# Antibody Fv variants against PqqA binding protein

The target is PqqA binding protein from Pseudomonadota: MNDPETTPPEIRRDAVPRIARGHRLQFEPAQDCHVLLYPEGMVTLNPSAAEILGRCDGARTVAELCAALSADFGGAAVDDDVHHFLQLARSHGWVTLD

The starting Fv, with each chain numbered sequentially: VH: QVQLQESGPGLVKPSETLSLTCTVSGFSVTKAWLHWVRQAPGKGLEWLGVISIGGYTNYNTPFTSRLTISVDTSKNQFSLKLSSVTAADTAVYYCARSDLSAIDHWGQGTLVTVSS VL: EIVLTQSPDFQSVTPKEKVTITCRASQSVNSGLHWYQQKPDQSPKLLIKHASTLMSGIPSRFSGSGSGTDFTLTINSLEAEDAATYYCQQYYTVIMTFGQGTKLEIK

All structures and binding outcomes described here come from computation, and none has been measured.

1. Light-chain Asn30→Tyr is predicted to strengthen binding. In CDR-L1, the asparagine only grazes target Leu88. Tyrosine reaches farther, lying against target Leu88 and His92 and hydrogen bonding to the histidine, which probably accounts for the gain. Heavy-chain Lys31 also picks up a hydrogen bond to the backbone of target Ala71. This mutant becomes the parent sequence.

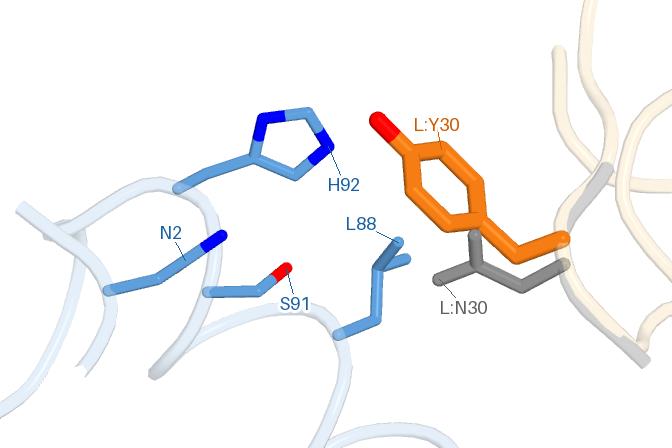
Light-chain Asn30→Tyr near target Leu88 and His92, with the old side chain gray, the new one orange and target residues blue. Dashes in these pictures mark polar contacts in a single prediction; the text counts only contacts that most of the models share.

2. Heavy-chain Ser101→Asp is predicted to weaken binding greatly. This CDR-H3 serine hydrogen bonds to target Asp81, so the mutation would set one carboxylate against another. Repulsion is a reasonable guess, but the mutant cannot be placed reliably on the target. Serine stays.

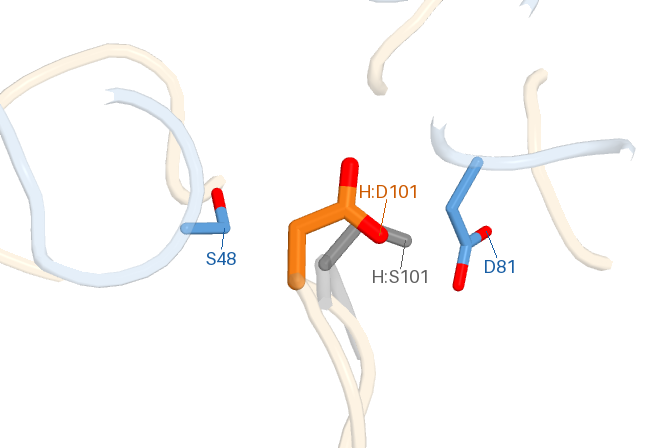
Heavy-chain Ser101→Asp with target Ser48 and Asp81.

3. Light-chain Tyr30→Gln weakens predicted binding. Glutamine still touches target Leu88 but loses both the packing and the hydrogen bond with target His92. Among other shifts, light-chain Tyr92 loses its own bond to that histidine. The looser hold on His92 is a plausible cause, and tyrosine is kept.

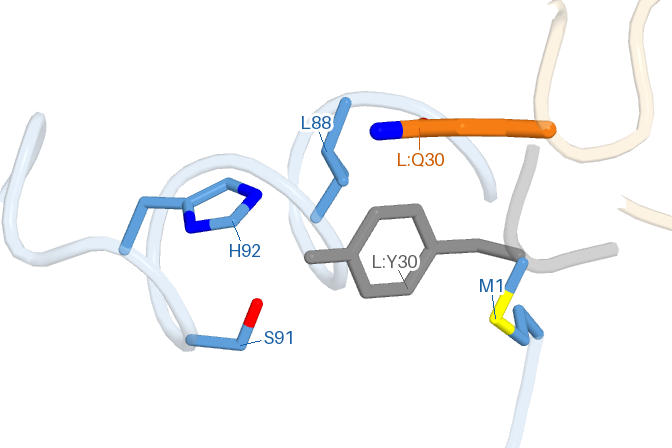
Light-chain Tyr30→Gln beside target Leu88 and His92.

4. Light-chain Tyr92→Phe leaves predicted binding about the same. Without its hydroxyl, this CDR-L3 residue gives up the bond to target His92, leaves target Leu88 and just brushes target Asn46. Light-chain Tyr30 covers both abandoned residues, which may explain the tolerance. The parent sequence stands.

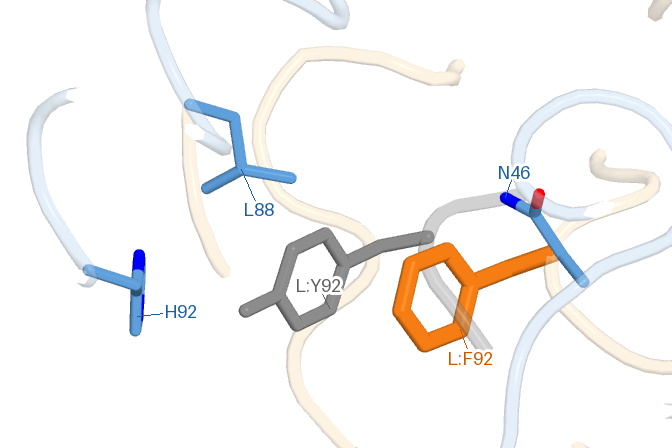
Light-chain Tyr92→Phe among target Asn46, Leu88 and His92.

5. With heavy-chain Ser101→Ile, binding is predicted to weaken sharply. Isoleucine cannot replace the hydrogen bond to target Asp81, and no dependable model of the complex emerges. Since an acid and a branched hydrocarbon both fare badly, the site seems to need a small hydrogen-bond donor. Serine is retained.

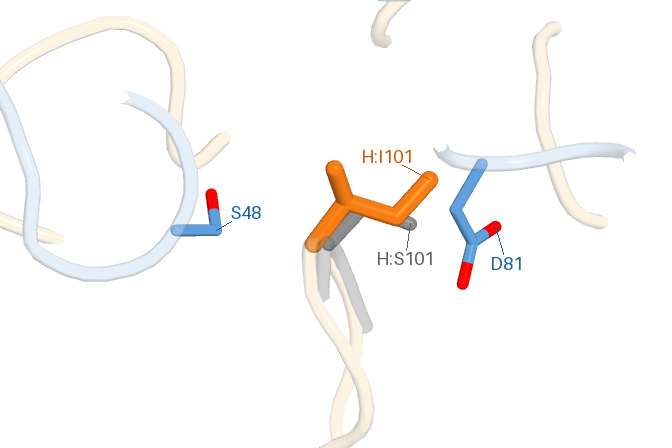
Heavy-chain Ser101→Ile with target Ser48 and Asp81.

6. Heavy-chain Ala32→Ser makes no appreciable difference to predicted binding. The CDR-H1 alanine makes only glancing contact with target Phe73, and serine finds no lasting partner, so there appears to be little at stake. The mutation is dropped.

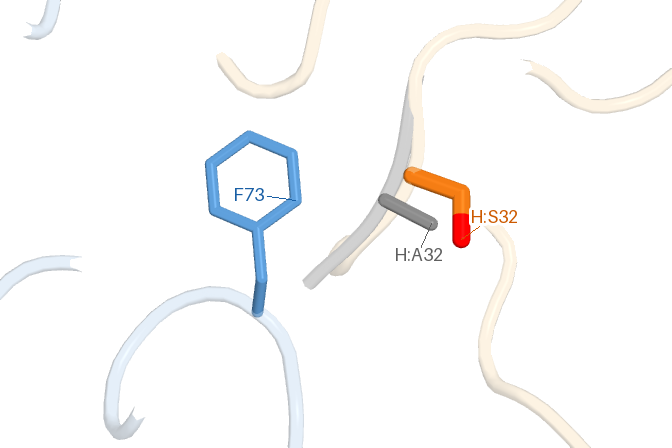
Heavy-chain Ala32→Ser near target Phe73.

7. Heavy-chain Trp33→Val is predicted to leave binding essentially unchanged. The CDR-H1 tryptophan spreads over target Pro47, Ser48, Glu51 and Phe73, whereas valine reaches only Pro47 and Phe73. The indole's extra surface apparently brings little net benefit. The parent sequence keeps tryptophan.

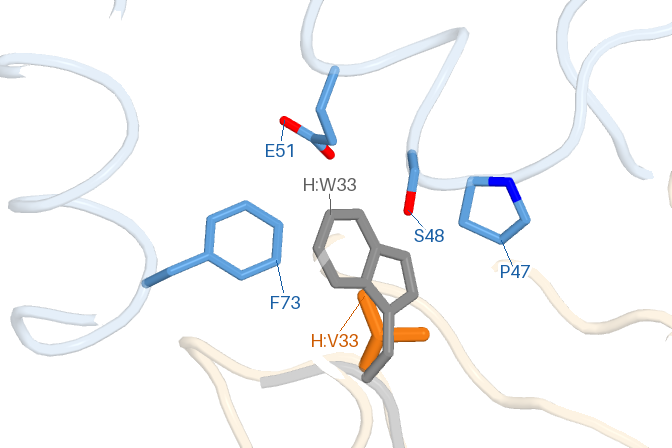
Heavy-chain Trp33→Val with target Pro47, Ser48, Glu51 and Phe73.

8. Heavy-chain Asp99→Ser is predicted to strengthen binding substantially. The aspartate holds a negative charge in CDR-H3 close to target Asp81. Serine removes that charge and settles against target Phe73. Heavy-chain Leu100 also gains contact with target Glu51, and light-chain Tyr92 makes a backbone hydrogen bond to target Asn46. Relief of repulsion is the likeliest explanation, and the mutation joins the parent sequence.

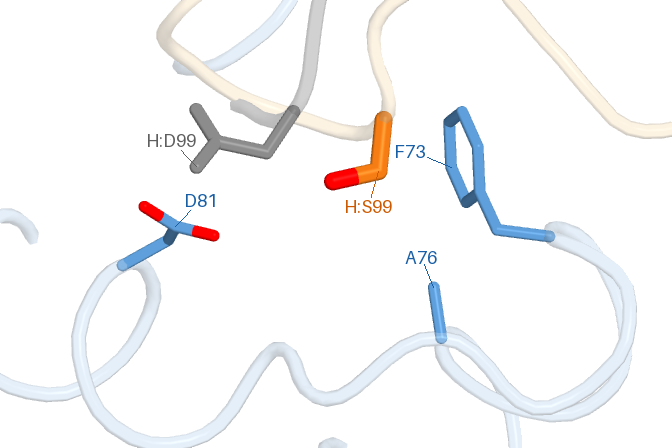
Heavy-chain Asp99→Ser near target Phe73, Ala76 and Asp81.

9. Heavy-chain Trp33→His strengthens predicted binding by a wide margin. Histidine keeps the contacts with target Pro47 and Phe73, lets go of target Glu51, and hydrogen bonds to target Ser48 where tryptophan merely rests against it. Neighbors adjust too: heavy-chain Ser52, Ile53 and Leu100 gain contact with target Pro47, Glu51 and Leu69, respectively. Valine brings no gain in the earlier parent sequence, so the polar bond probably matters more than reduced size alone. Histidine is carried forward.

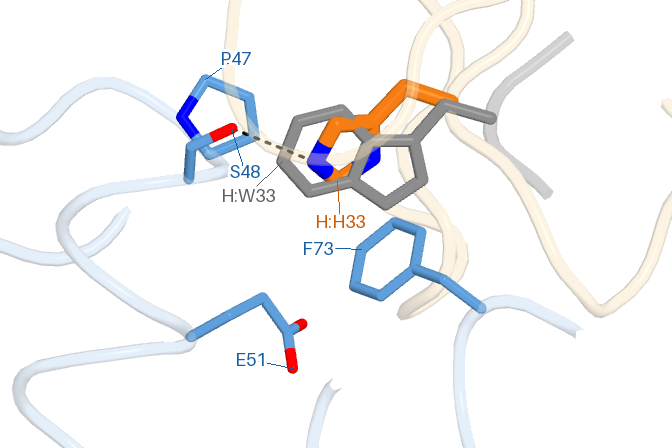
Heavy-chain Trp33→His with target Pro47, Ser48, Glu51 and Phe73.

10. After light-chain Ser31→Phe, predicted binding holds steady. The CDR-L1 serine hydrogen bonds to target His84, which phenylalanine only skims. Light-chain Tyr30 also loses its bond to target His92, so that bond is evidently not always essential. The contacts do not explain why these losses are tolerated. Serine remains.

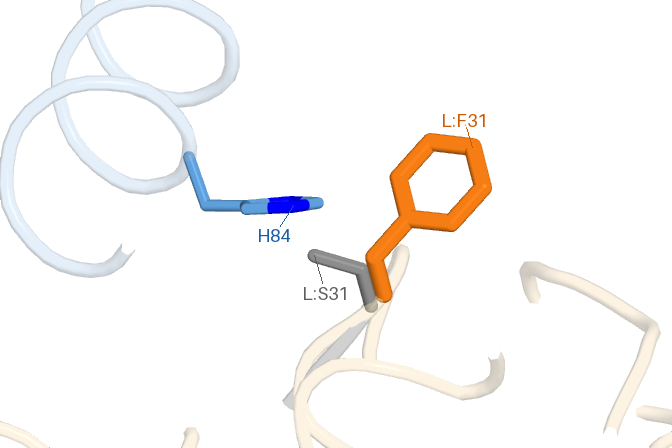
Light-chain Ser31→Phe beside target His84.

11. Light-chain Tyr91→Leu has little effect on predicted binding. The CDR-L3 tyrosine lies along target Asn46, Pro47 and Ser48 and hydrogen bonds to both the backbone and side chain of Ser48. Leucine retains only the main-chain bond to Asn46, suggesting that the ring contributes less than its contacts imply. The mutant is set aside.

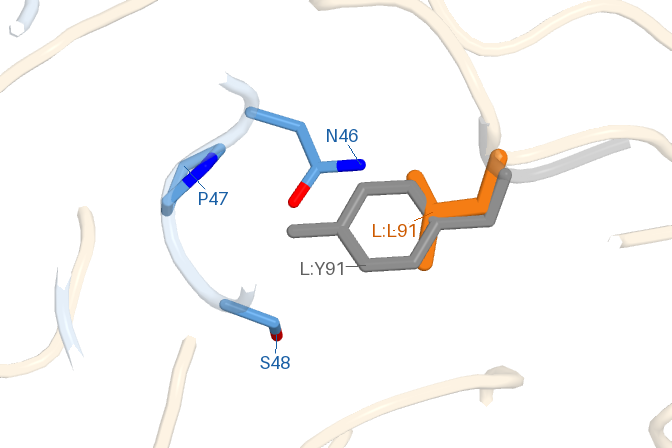
Light-chain Tyr91→Leu alongside target Asn46, Pro47 and Ser48.

12. The light-chain Thr53→Gln mutant is predicted to bind about as well as the parent sequence. Both side chains hydrogen bond from CDR-L2 to target Asp80. The longer glutamine also leans on that aspartate, to no evident advantage, so threonine stays.

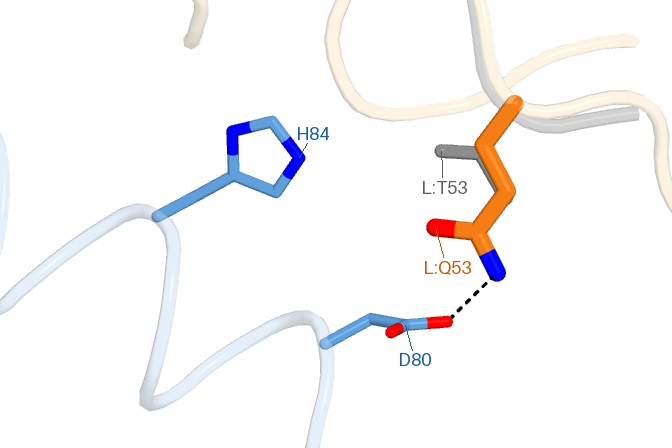
Light-chain Thr53→Gln near target Asp80 and His84.

13. Light-chain Tyr30→Glu is predicted to be roughly neutral for binding. Glutamate no longer packs against target His92 but keeps the hydrogen bond to it and the contact with target Leu88. Elsewhere, light-chain Thr53 loses its bond to target Asp80. Asparagine and glutamine lack the His92 bond and trail tyrosine, so it may help here, although those comparisons use earlier backgrounds. Tyrosine remains.

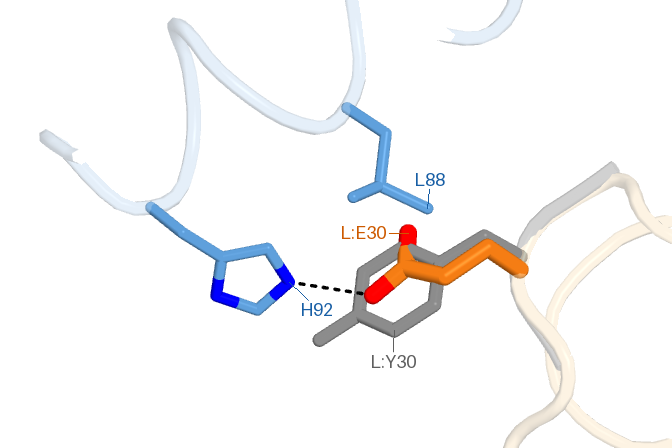
Light-chain Tyr30→Glu beside target Leu88 and His92.

14. Light-chain Tyr91→Gln neither strengthens nor weakens predicted binding noticeably. Like leucine, glutamine sheds the tyrosine's side-chain contacts and preserves the backbone bond to target Asn46. With polar and nonpolar replacements both tolerated, the main chain may be what counts. The parent sequence is unchanged.

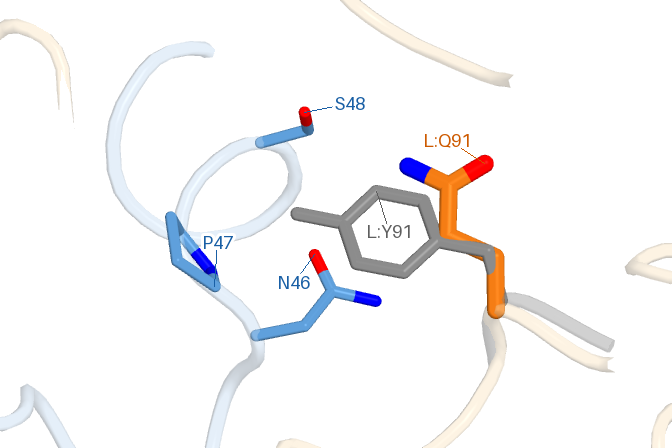
Light-chain Tyr91→Gln alongside target Asn46, Pro47 and Ser48.

15. With heavy-chain Ser99→Asn, predicted binding stays about level. Asparagine touches target Phe73, as serine does, and extends to target Ala76. It is nearly the shape of aspartate but uncharged, which supports the idea that charge is the original residue's liability. Serine is kept.

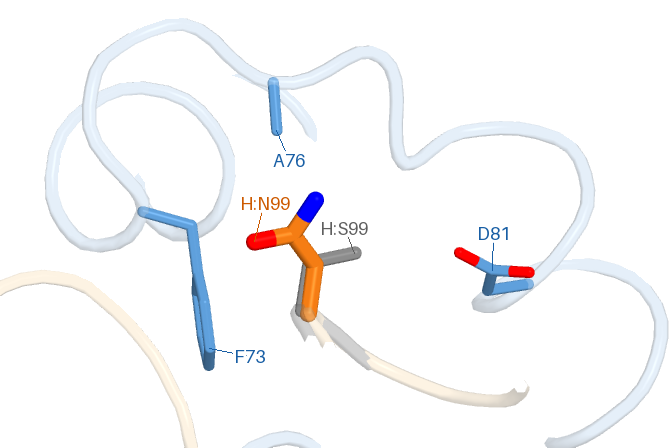
Heavy-chain Ser99→Asn near target Phe73, Ala76 and Asp81.

16. Heavy-chain Asn58→His is predicted to leave binding much as it is. In CDR-H2, asparagine hydrogen bonds to the backbone of target Asp32, while histidine instead rests against target Cys33 and Pro47. The trade appears even, and the mutation is not adopted.

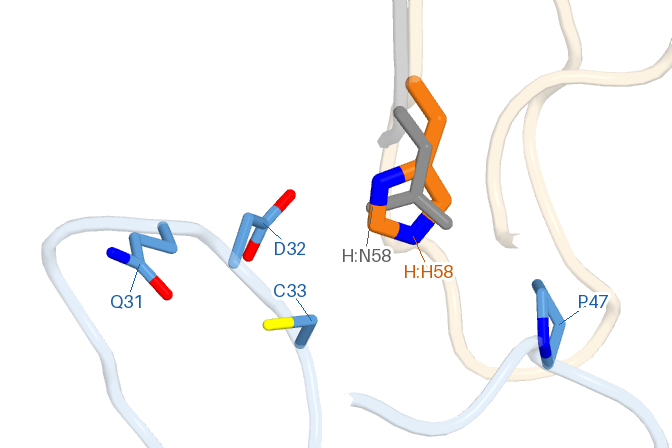
Heavy-chain Asn58→His with target Asp32, Cys33 and Pro47.

17. Light-chain Tyr92→Gln produces no clear change in predicted binding. Glutamine keeps the backbone bond to target Asn46 but loses contact with target Leu88. Among other shifts, heavy-chain Ser99 gains a backbone bond to target Ser48, while light-chain Tyr91 loses its bond to that residue's main chain. Together with the phenylalanine mutant, this suggests a permissive position. The parent sequence stands.

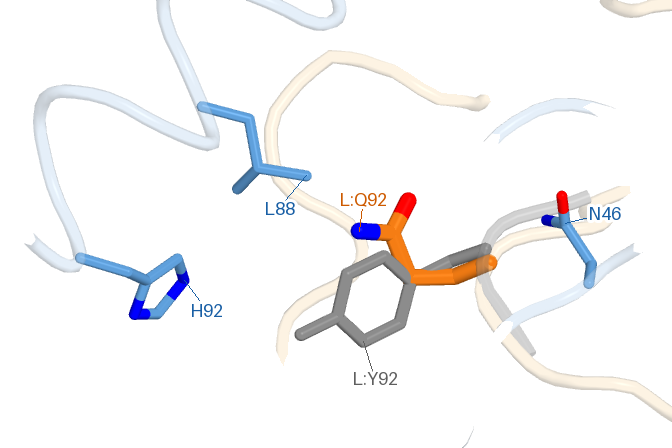
Light-chain Tyr92→Gln among target Asn46, Leu88 and His92.

The best design overall is light-chain Asn30→Tyr + heavy-chain Asp99→Ser + heavy-chain Trp33→His. Its interface is modelled with confidence, and it is predicted to bind far more strongly than the starting Fv.

Its sequence: VH: QVQLQESGPGLVKPSETLSLTCTVSGFSVTKAHLHWVRQAPGKGLEWLGVISIGGYTNYNTPFTSRLTISVDTSKNQFSLKLSSVTAADTAVYYCARSSLSAIDHWGQGTLVTVSS VL: EIVLTQSPDFQSVTPKEKVTITCRASQSVYSGLHWYQQKPDQSPKLLIKHASTLMSGIPSRFSGSGSGTDFTLTINSLEAEDAATYYCQQYYTVIMTFGQGTKLEIK

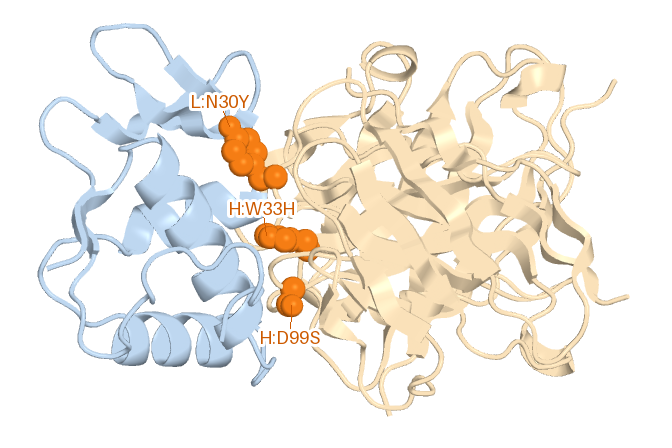
The final complex, with the target pale blue, the binder pale orange and the side chains that differ from the start as orange spheres.

Against this target, the predictions favor a CDR-H3 that meets target Asp81 with small, neutral, polar side chains: serine at heavy-chain 101, and serine or asparagine at heavy-chain 99. Light-chain Lys49 and His50 add a salt bridge and a hydrogen bond to the same aspartate, while heavy-chain Leu100 nestles among target Ile52, Leu69, Phe73 and Val78, though no mutant tests these roles. Heavy-chain 33 does best with histidine, which combines packing on target Pro47 and Phe73 with a bond to target Ser48. Light-chain 30 favors a side chain that reaches target Leu88 and bonds to target His92, as tyrosine and glutamate do.

Light-chain 91 and 92 hold target Asn46 through their backbones and tolerate the replacements tried. The choices the predictions disfavor are aspartate at heavy-chain 99 or 101, a bulky nonpolar residue such as isoleucine at heavy-chain 101, and asparagine or glutamine at light-chain 30.